The target is an ester cyclase from Chloroflexota.

Target sequence: MSIKENKAVIRRAYDLMNRGDLTGFFHLLAPEYTEHFTDRDMPLKQAKDSNTDFFTAFPDAHATIDDMVAEGDKVAVRETWTGTHRGEYMGIAATRKKINITNTLIVRIAGGKWAELWGTADELRLMRQLGAIPKM

Starting minibinder: SRRRRRRELREELAELLRQADYLRNAIEALERQGPGGNRRLYRQLKQIRRAVVRRIARLERALS

In silico complex, binder last:
């Protein structure tokens, strides 16, 4: 697939997530889909569960694509997530606090689907925004 | 003023007590994930909780 087609797959995925259509988003994930984070890898089922937990806790979660660069079968995305903490997340009962989290990730596209993702998760920044840990 | 300072310390103590509860719940949630869970975050949260507990103890002595 072309770089243009790979970027379109990414934009469609974000559109689906921003509409709250997780089932539609999950259909864009390949059966072998794996997410690689600093301290863990998540195969397809765990990735689906993690995304479900996030949108349950932040039902108004919204992602903005701040920048997108593609080469070969990979797309790099700089993104910003906003949302309101309305359900339990990472053991933290709803605080009603807002989050604003910036991430960078790389997605490998194969056959028009997300096959692999590399990212970093800043869980401490999120918990700080929820007021769950002291400011430093 | 002495009264203002004590009120500020009590407010800090109340916030730290809430944060200690949040940290306990988050640590317990990570423990339920088992050995394949997020071990780095688990260690970080335990270190933060120890620091929070130490600060609580200092504030309680200052206010006693």
């Amino acid at each position: 697939m072309s770089i243009k087609e790979n970027k379109a797959v990414i934009r469609r995925a974000y559109d689906l997530m921003n509409r709250g259509d997780l089932t539609g988003f999950f259909h864009l994930l390949a059966p072998e889909y794996t997410e690689h984070f600093t301290d863990r890898d998540m195969p397809l089922k765990q990735a689906k569960d993690s995304n479900t937990d996030f949108f349950t806790a932040f039902p108004d979660a919204h992602a903005t694509i701040d920048d997108m660069v593609a080469e070969g079968d990979k797309v790099a995305v700089r993104e910003t997530w906003t949302g309101t903490h309305r359900g339990e997340y990472m053991g933290i009962a709803a605080t009603r606090k807002k989050i604003n989290i910036t991430n960078t990730l790389i997605v490998r596209i194969a056959g028009g689907k997300w096959a692999e993702l590399w990212g970093t998760a800043d869980e401490l920044r999120l918990m700080r925004q929820l007021g769950a840990i002291p400011k430093m | 003023s002495r009264r203002r300072r004590r009120r500020e310390l009590r407010e800090e103590l109340a916030e730290l007590l809430r944060q200690a509860d949040y940290l306990r719940n988050a640590i317990e949630a990570l423990e339920r994930q088992g050995p394949g869970g997020n071990r780095r975050l688990y260690r970080q949260l335990k270190q933060i909780r120890r620091a929070v507990v130490r600060r609580i103890a200092r504030l309680e002595r200052a206010l006693s």

All structures, and all judgments of whether a mutation helps or harms binding, are computed rather than measured.

## Round 1

The binder's leucine 16 goes to isoleucine, glutamine 19 to serine and asparagine 38 to leucine. Originally, Leu16 grazes target Pro134, while Gln19 and Asn38 hydrogen-bond to the target's Ile133 backbone and Glu123, respectively. The variant ranks far worse than the start, the initial reference. No reliable pose emerges, perhaps because leucine cannot bond to Glu123.

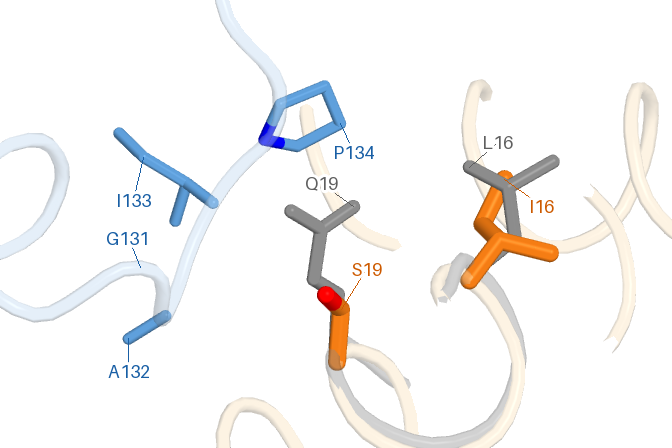
Glutamine 19 to serine and leucine 16 to isoleucine, overlaid on the reference pose, with old side chains gray, new ones orange and target Gly131–Pro134 blue. Here and below, any dashes link polar atoms that lie close in one sampled model; the description keeps to bonds found in a majority of the models.

## Round 2

Glutamine 19 to serine returns, with tyrosine 22 to lysine. Gln19 lies along target Ala132–Pro134, and Tyr22 covers target Ile92, Thr95, Gly131 and Ala132. The pair scores above the reference and replaces it. Ser19 bonds to the target's Gly131 backbone, and Lys22 keeps all of tyrosine's partners except Thr95, suggesting that its long carbon chain can replace the ring.

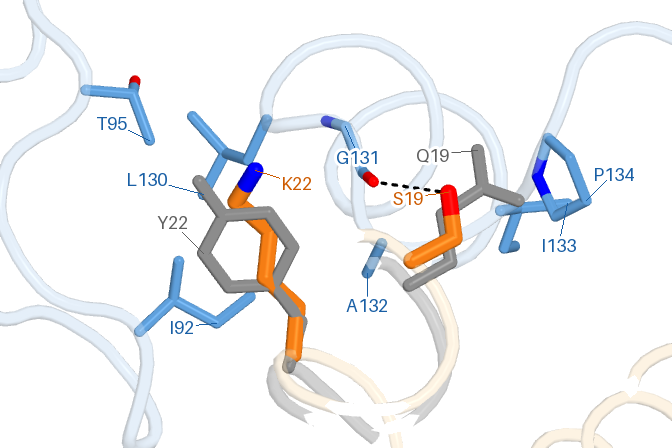
Tyrosine 22 to lysine and glutamine 19 to serine, beside target Ile92, Thr95 and Leu130–Pro134.

## Round 3

The mutations are leucine 16 to histidine, leucine 23 to glutamine, alanine 29 to valine and glycine 36 to serine. The leucines touch target Pro134 and Ala132; Ala29 and Gly36 skim target Met90 and Arg40. This design ranks better and becomes the reference. Val29 meets target Met90, while binder Gln23, Glu15 and Asn25 bond to the target backbone at Ala132, Lys135 and Gly91, respectively. These bonds plausibly help, though no mutation is isolated.

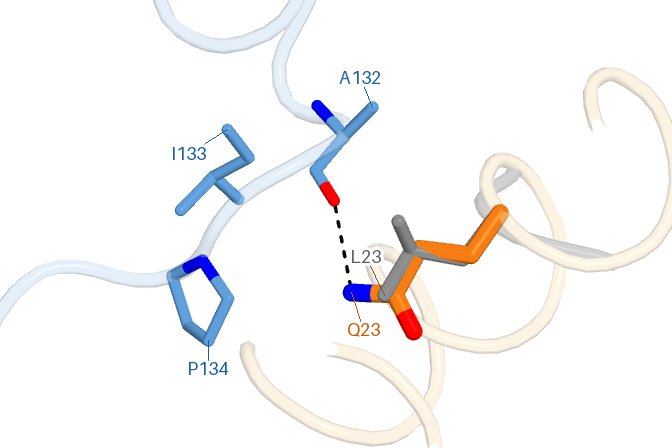
Leucine 23 to glutamine, beside target Ala132–Pro134.

## Round 4

Glutamine 23 changes to glutamate, asparagine 25 to histidine, alanine 26 to leucine and leucine 30 to arginine. The first two originally bond to target backbone; Ala26 grazes target Met90 and Leu30 rests on it. The result is far inferior by the score and cannot be placed reliably. Lost bonds or crowding near Met90 could be responsible.

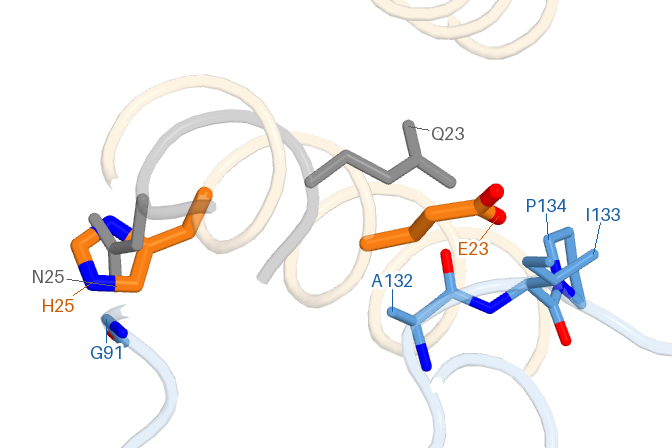
Glutamine 23 to glutamate and asparagine 25 to histidine, overlaid on the reference pose near target Gly91 and Ala132.

## Round 5

This round takes asparagine 38 to serine, arginine 40 to threonine and alanine 51 to isoleucine. Asn38 bonds to target Glu123, the binder's Arg40 backbone bonds to target Asp39, and Ala51 lacks a steady partner. The set is predicted to stabilize the complex and is carried forward. Both bonds survive, Thr40 adds a side-chain bond to Asp39, Ile51 reaches target Met136, and binder Ser36 bonds to target Gln46. Small hydroxyl side chains seem to suit this acidic patch.

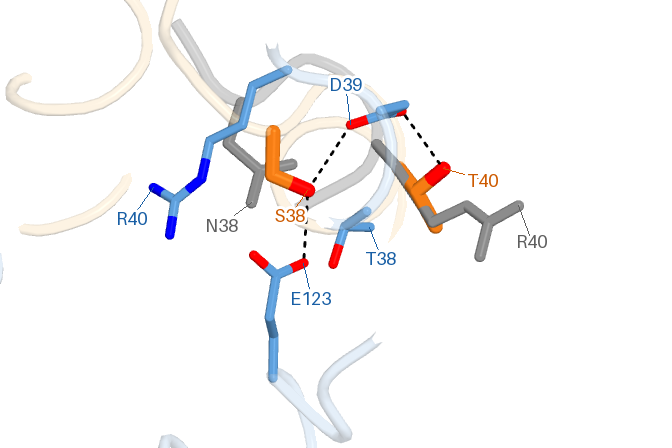
Asparagine 38 to serine and arginine 40 to threonine, beside target Asp39, Arg40 and Glu123.

## Round 6

Glutamate 15 goes to aspartate, glutamine 23 to tyrosine, leucine 30 to isoleucine and glutamine 33 to methionine. Glu15 and Gln23 bond to target backbone; Leu30 and, faintly, Gln33 touch target Met90. The variant scores far below the reference. The pose shifts, with Tyr23 against target Ile133 and Pro134, Met33 on Met90, and Asp15 and Ile30 disengaged. The bulky ring may displace the helix.

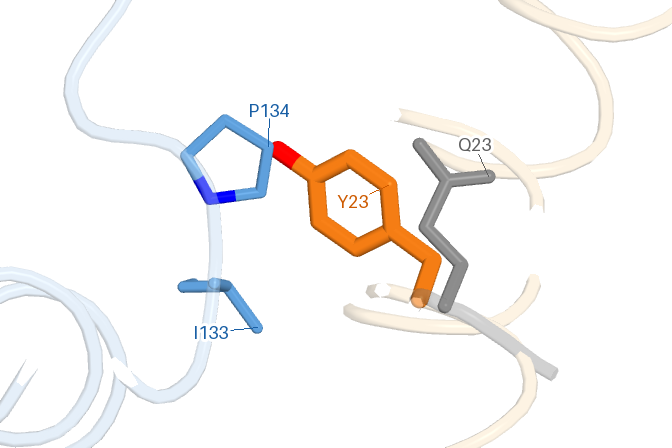
Glutamine 23 to tyrosine near target Ile133 and Pro134, with the old binder overlaid on the new pose.

## Round 7

Histidine 16 to lysine, serine 38 to histidine and isoleucine 48 to valine alter residues touching target Pro134, Glu123 and the Leu124/Ile133 pair, respectively. The combination ranks far worse. His38 bonds to target Arg40 and Glu123, but the shorter Val48 loses Leu124, and binder Glu15 and Asn25 lose their bonds. Those losses probably outweigh the gains.

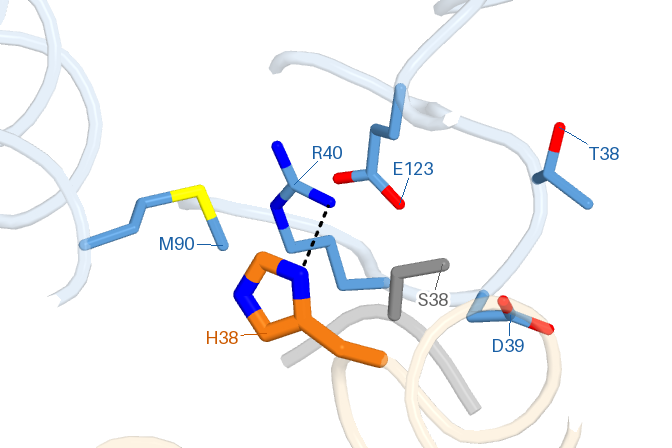
Serine 38 to histidine, beside target Arg40, Met90 and Glu123.

## Round 8

The mutations are alanine 26 to phenylalanine, proline 35 to glutamate and glutamine 44 to aspartate. Ala26 skims target Met90 and Met127, Pro35 skims target Asp39 and Arg40, and Gln44 contacts target Leu124. Together they are predicted to destabilize the complex greatly. With no dependable pose, crowding by the ring or repulsion between acids remains conjecture.

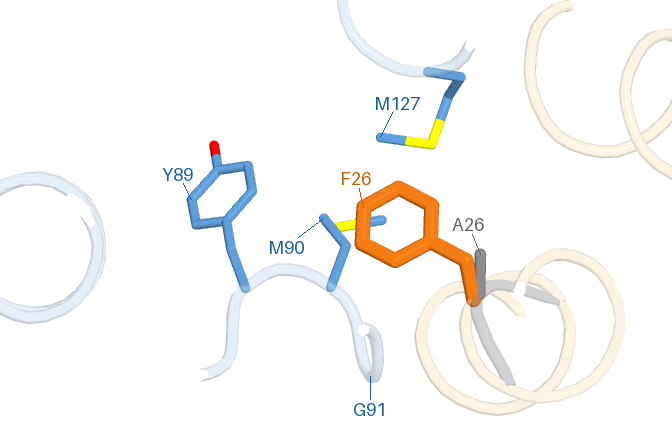
Alanine 26 to phenylalanine, overlaid on the reference pose near target Met90 and Met127.

## Round 9

Proline 35 changes to leucine, serine 38 to alanine and isoleucine 51 to leucine. Pro35 makes only glancing contact, Ser38 bonds to target Glu123, and Ile51 touches target Met136. The design ranks far worse, and its placement is uncertain. Removing the hydroxyl that engages Glu123 is a plausible cause.

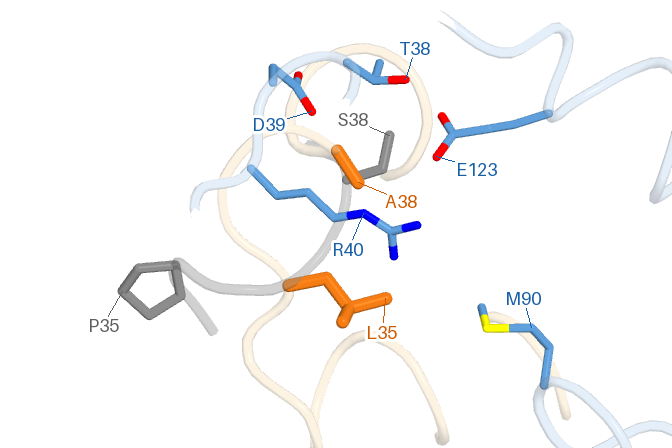
Serine 38 to alanine and proline 35 to leucine, overlaid on the reference pose near target Asp39, Arg40 and Glu123.

## Round 10

Lysine 22 goes to valine, glutamine 23 to isoleucine, serine 38 to histidine and threonine 40 to lysine. The old side chains bond to target Leu130, Ala132, Glu123 and Asp39, respectively. By the score, the variant is far inferior. Of those bonds only the one to Glu123 persists, and new packing by His38 apparently cannot compensate.

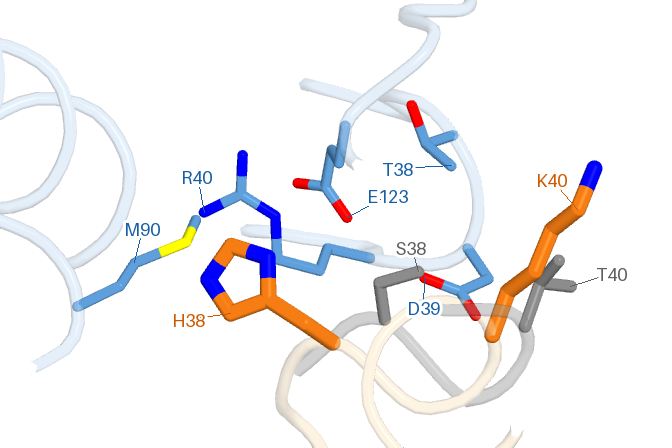
Serine 38 to histidine and threonine 40 to lysine, beside target Asp39, Arg40, Met90 and Glu123.

## Round 11

This round combines serine 19 to asparagine, alanine 26 to valine and isoleucine 51 to alanine. Ser19 bonds to target Gly131, Ala26 grazes target Met90 and Met127, and Ile51 meets target Met136. It scores far below the reference. Asn19 keeps the bond and Val26 gains packing, but Ala51 and binder Glu15 release the target's C-terminal tail, which may explain the drop.

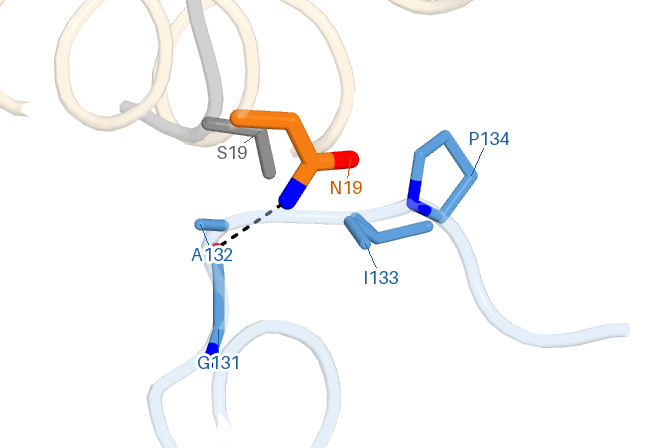
Serine 19 to asparagine, beside target Gly131–Pro134.

## Round 12

Valine 29 changes to leucine and glutamine 33 to threonine. Val29 rests on target Met90, which Gln33 only brushes. The pair ranks worse. Leu29 retains Met90, Thr33 has no steady partner, and binder Ser36 loses target Gln46. Leucine may fit less well, though the contacts leave the cause unclear.

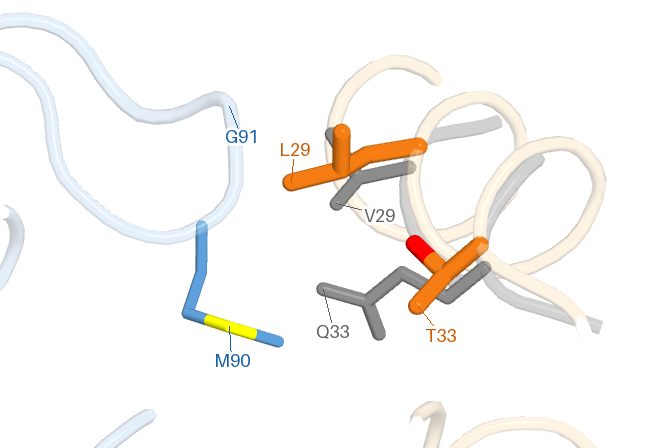
Valine 29 to leucine and glutamine 33 to threonine, beside target Met90 and Gly91.

## Round 13

The mutations are leucine 17 to glutamine, glutamine 23 to glutamate and glutamate 28 to glycine. Only Gln23 steadily contacts the target, at the Ala132 backbone. Strong destabilization of the complex is predicted. Glu23 touches Ala132 without bonding, as expected of a carboxylate that cannot donate a hydrogen bond. Glycine may also weaken the helix.

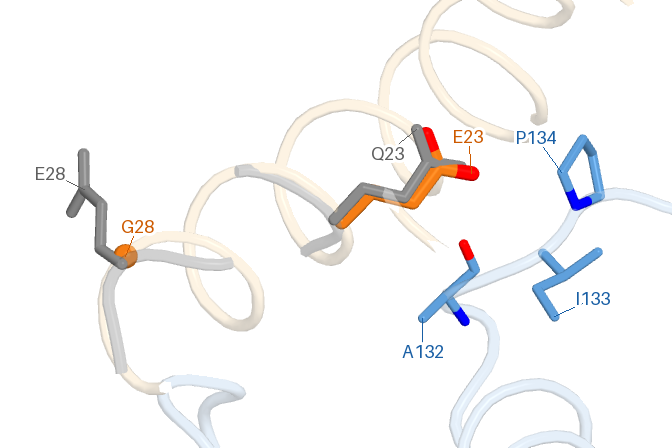
Glutamine 23 to glutamate and glutamate 28 to glycine, with target Ala132–Pro134.

## Round 14

Lysine 22 goes to arginine, alanine 26 to threonine and arginine 43 to tyrosine. Lys22 contacts target Ile92 and Leu130–Ala132; Ala26 and Arg43 graze target Met90 and Asp39. The variant ranks about level, so the reference stays. Arg22 and Thr26 bond to the target's Gly131 and Met90 backbones, possibly offsetting the lost bond between binder Ser36 and target Gln46.

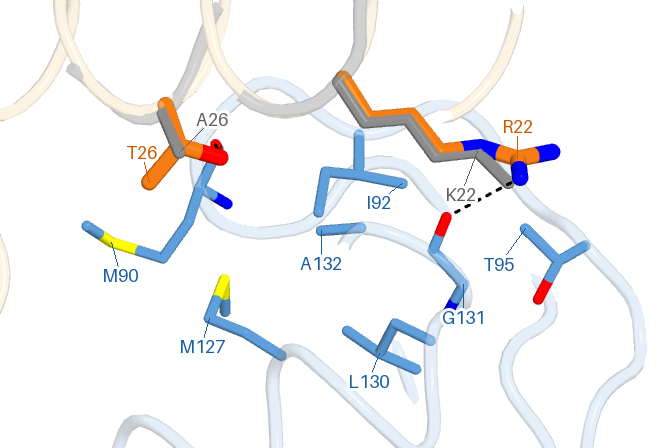
Lysine 22 to arginine and alanine 26 to threonine, beside target Met90, Ile92 and Gly131.

## Round 15

Alanine 26 to valine is paired with arginine 58 to glutamate. Ala26 hardly reaches the target, and Arg58 has no steady contact. The ranking is essentially unchanged, and the reference stands. Val26 nestles against target Met90, Ile92 and Met127, while binder Leu41 loses target Leu124, perhaps an even trade. This points to the other mutations as the problem in round 11.

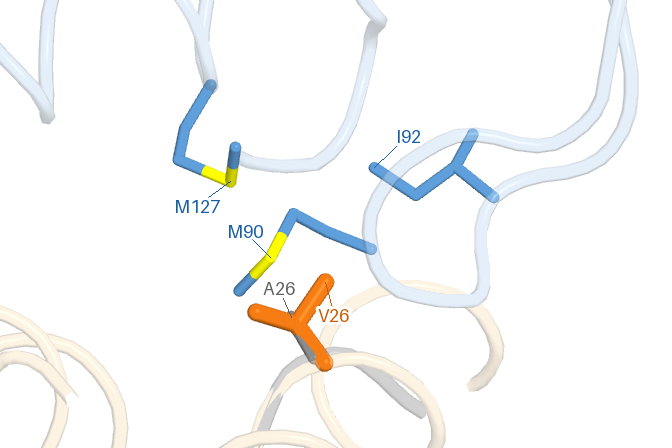
Alanine 26 to valine, beside target Met90, Ile92 and Met127.

## Round 16

Histidine 16 changes to isoleucine and glycine 37 to glutamine. His16 lies against target Pro134, and Gly37 skims target Asp39 and Arg40. The pair scores far below the reference and yields no trustworthy pose. The binder's loop may need glycine's flexibility, but either mutation could be responsible.

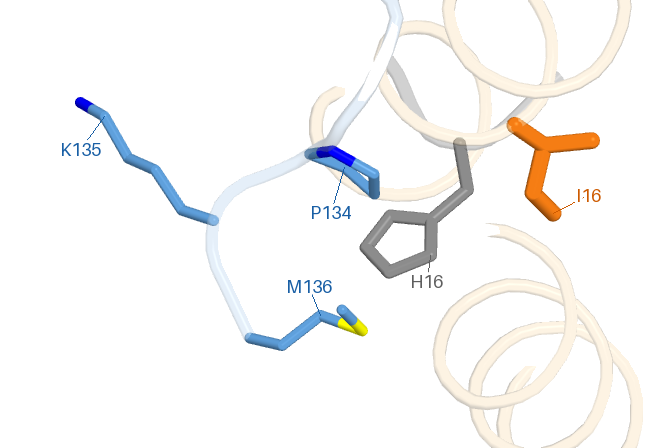
Histidine 16 to isoleucine, overlaid on the reference pose near target Pro134–Met136.

## Round 17

Histidine 16 to isoleucine now accompanies arginine 39 to tyrosine and glutamine 44 to methionine. The old residues contact target Pro134, Asp39 and Leu124, respectively. This design ranks far worse. Each partner is retained, but Tyr39 lacks arginine's side-chain bond, and binder Glu15 leaves target Pro134 and Lys135. Isoleucine may unsettle its neighbor.

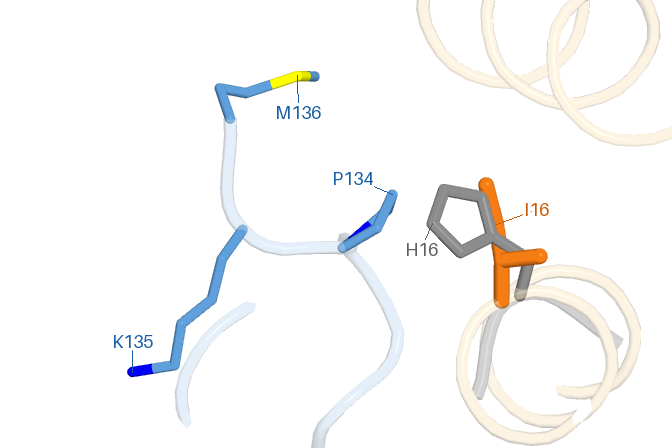
Histidine 16 to isoleucine, beside target Pro134–Met136.

## Round 18

Glutamate 15 goes to tyrosine and lysine 22 to threonine. Glu15 engages target Pro134 and Lys135, and Lys22 spans target Ile92 and Leu130–Ala132. The result is far inferior by the score. Tyr15 preserves its contacts, but Thr22 loses Leu130 and Gly131, and binder Ser19 loses its Gly131 bond. Threonine is probably too short.

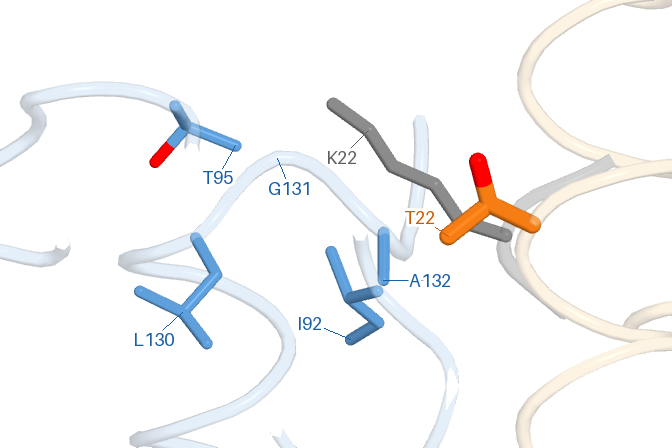
Lysine 22 to threonine, beside target Ile92, Thr95 and Leu130–Ala132.

## The final design

The best design comes from round 5, carries the mutations of rounds 2, 3 and 5, and ranks far better than the start, with a confidently predicted interface.

Final sequence: SRRRRRRELREELAEHLRSADKQRNAIEVLERQGPSGSRTLYRQLKQIRRIVVRRIARLERALS

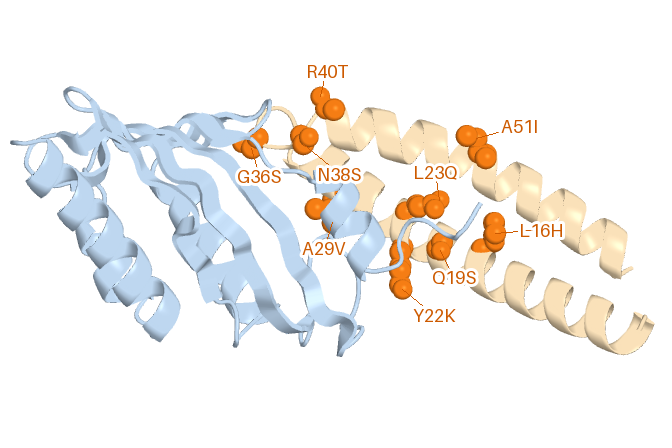
The final complex, with the target pale blue, the binder pale orange and side chains that differ from the start as orange spheres.

On the binder's first helix, the predictions favor hydrogen bonds to the target's loop backbone, from Glu15, Ser19, Gln23, Asn25 and a long lysine or arginine at 22. His16 rests on target Pro134, and hydrophobic Val29 and Leu30 cover target Met90.

Around the binder's turn, they favor small polar Ser38 and Thr40, together with Arg39, against target Glu123 and Asp39. On the second helix, Gln44 and nonpolar Leu41, Ile48, Ile51 and Val52 cover target Leu124, Met127, Ile133, Pro134 and Met136.

Because mutations always come in groups, the cautions are inferences. Binder position 26 tolerates valine or threonine, but the predictions disfavor designs with leucine or phenylalanine there. They also disfavor isoleucine at 16, short branched residues at 22, glutamate or bulky hydrophobic residues at 23, and histidine or nonpolar residues at 38.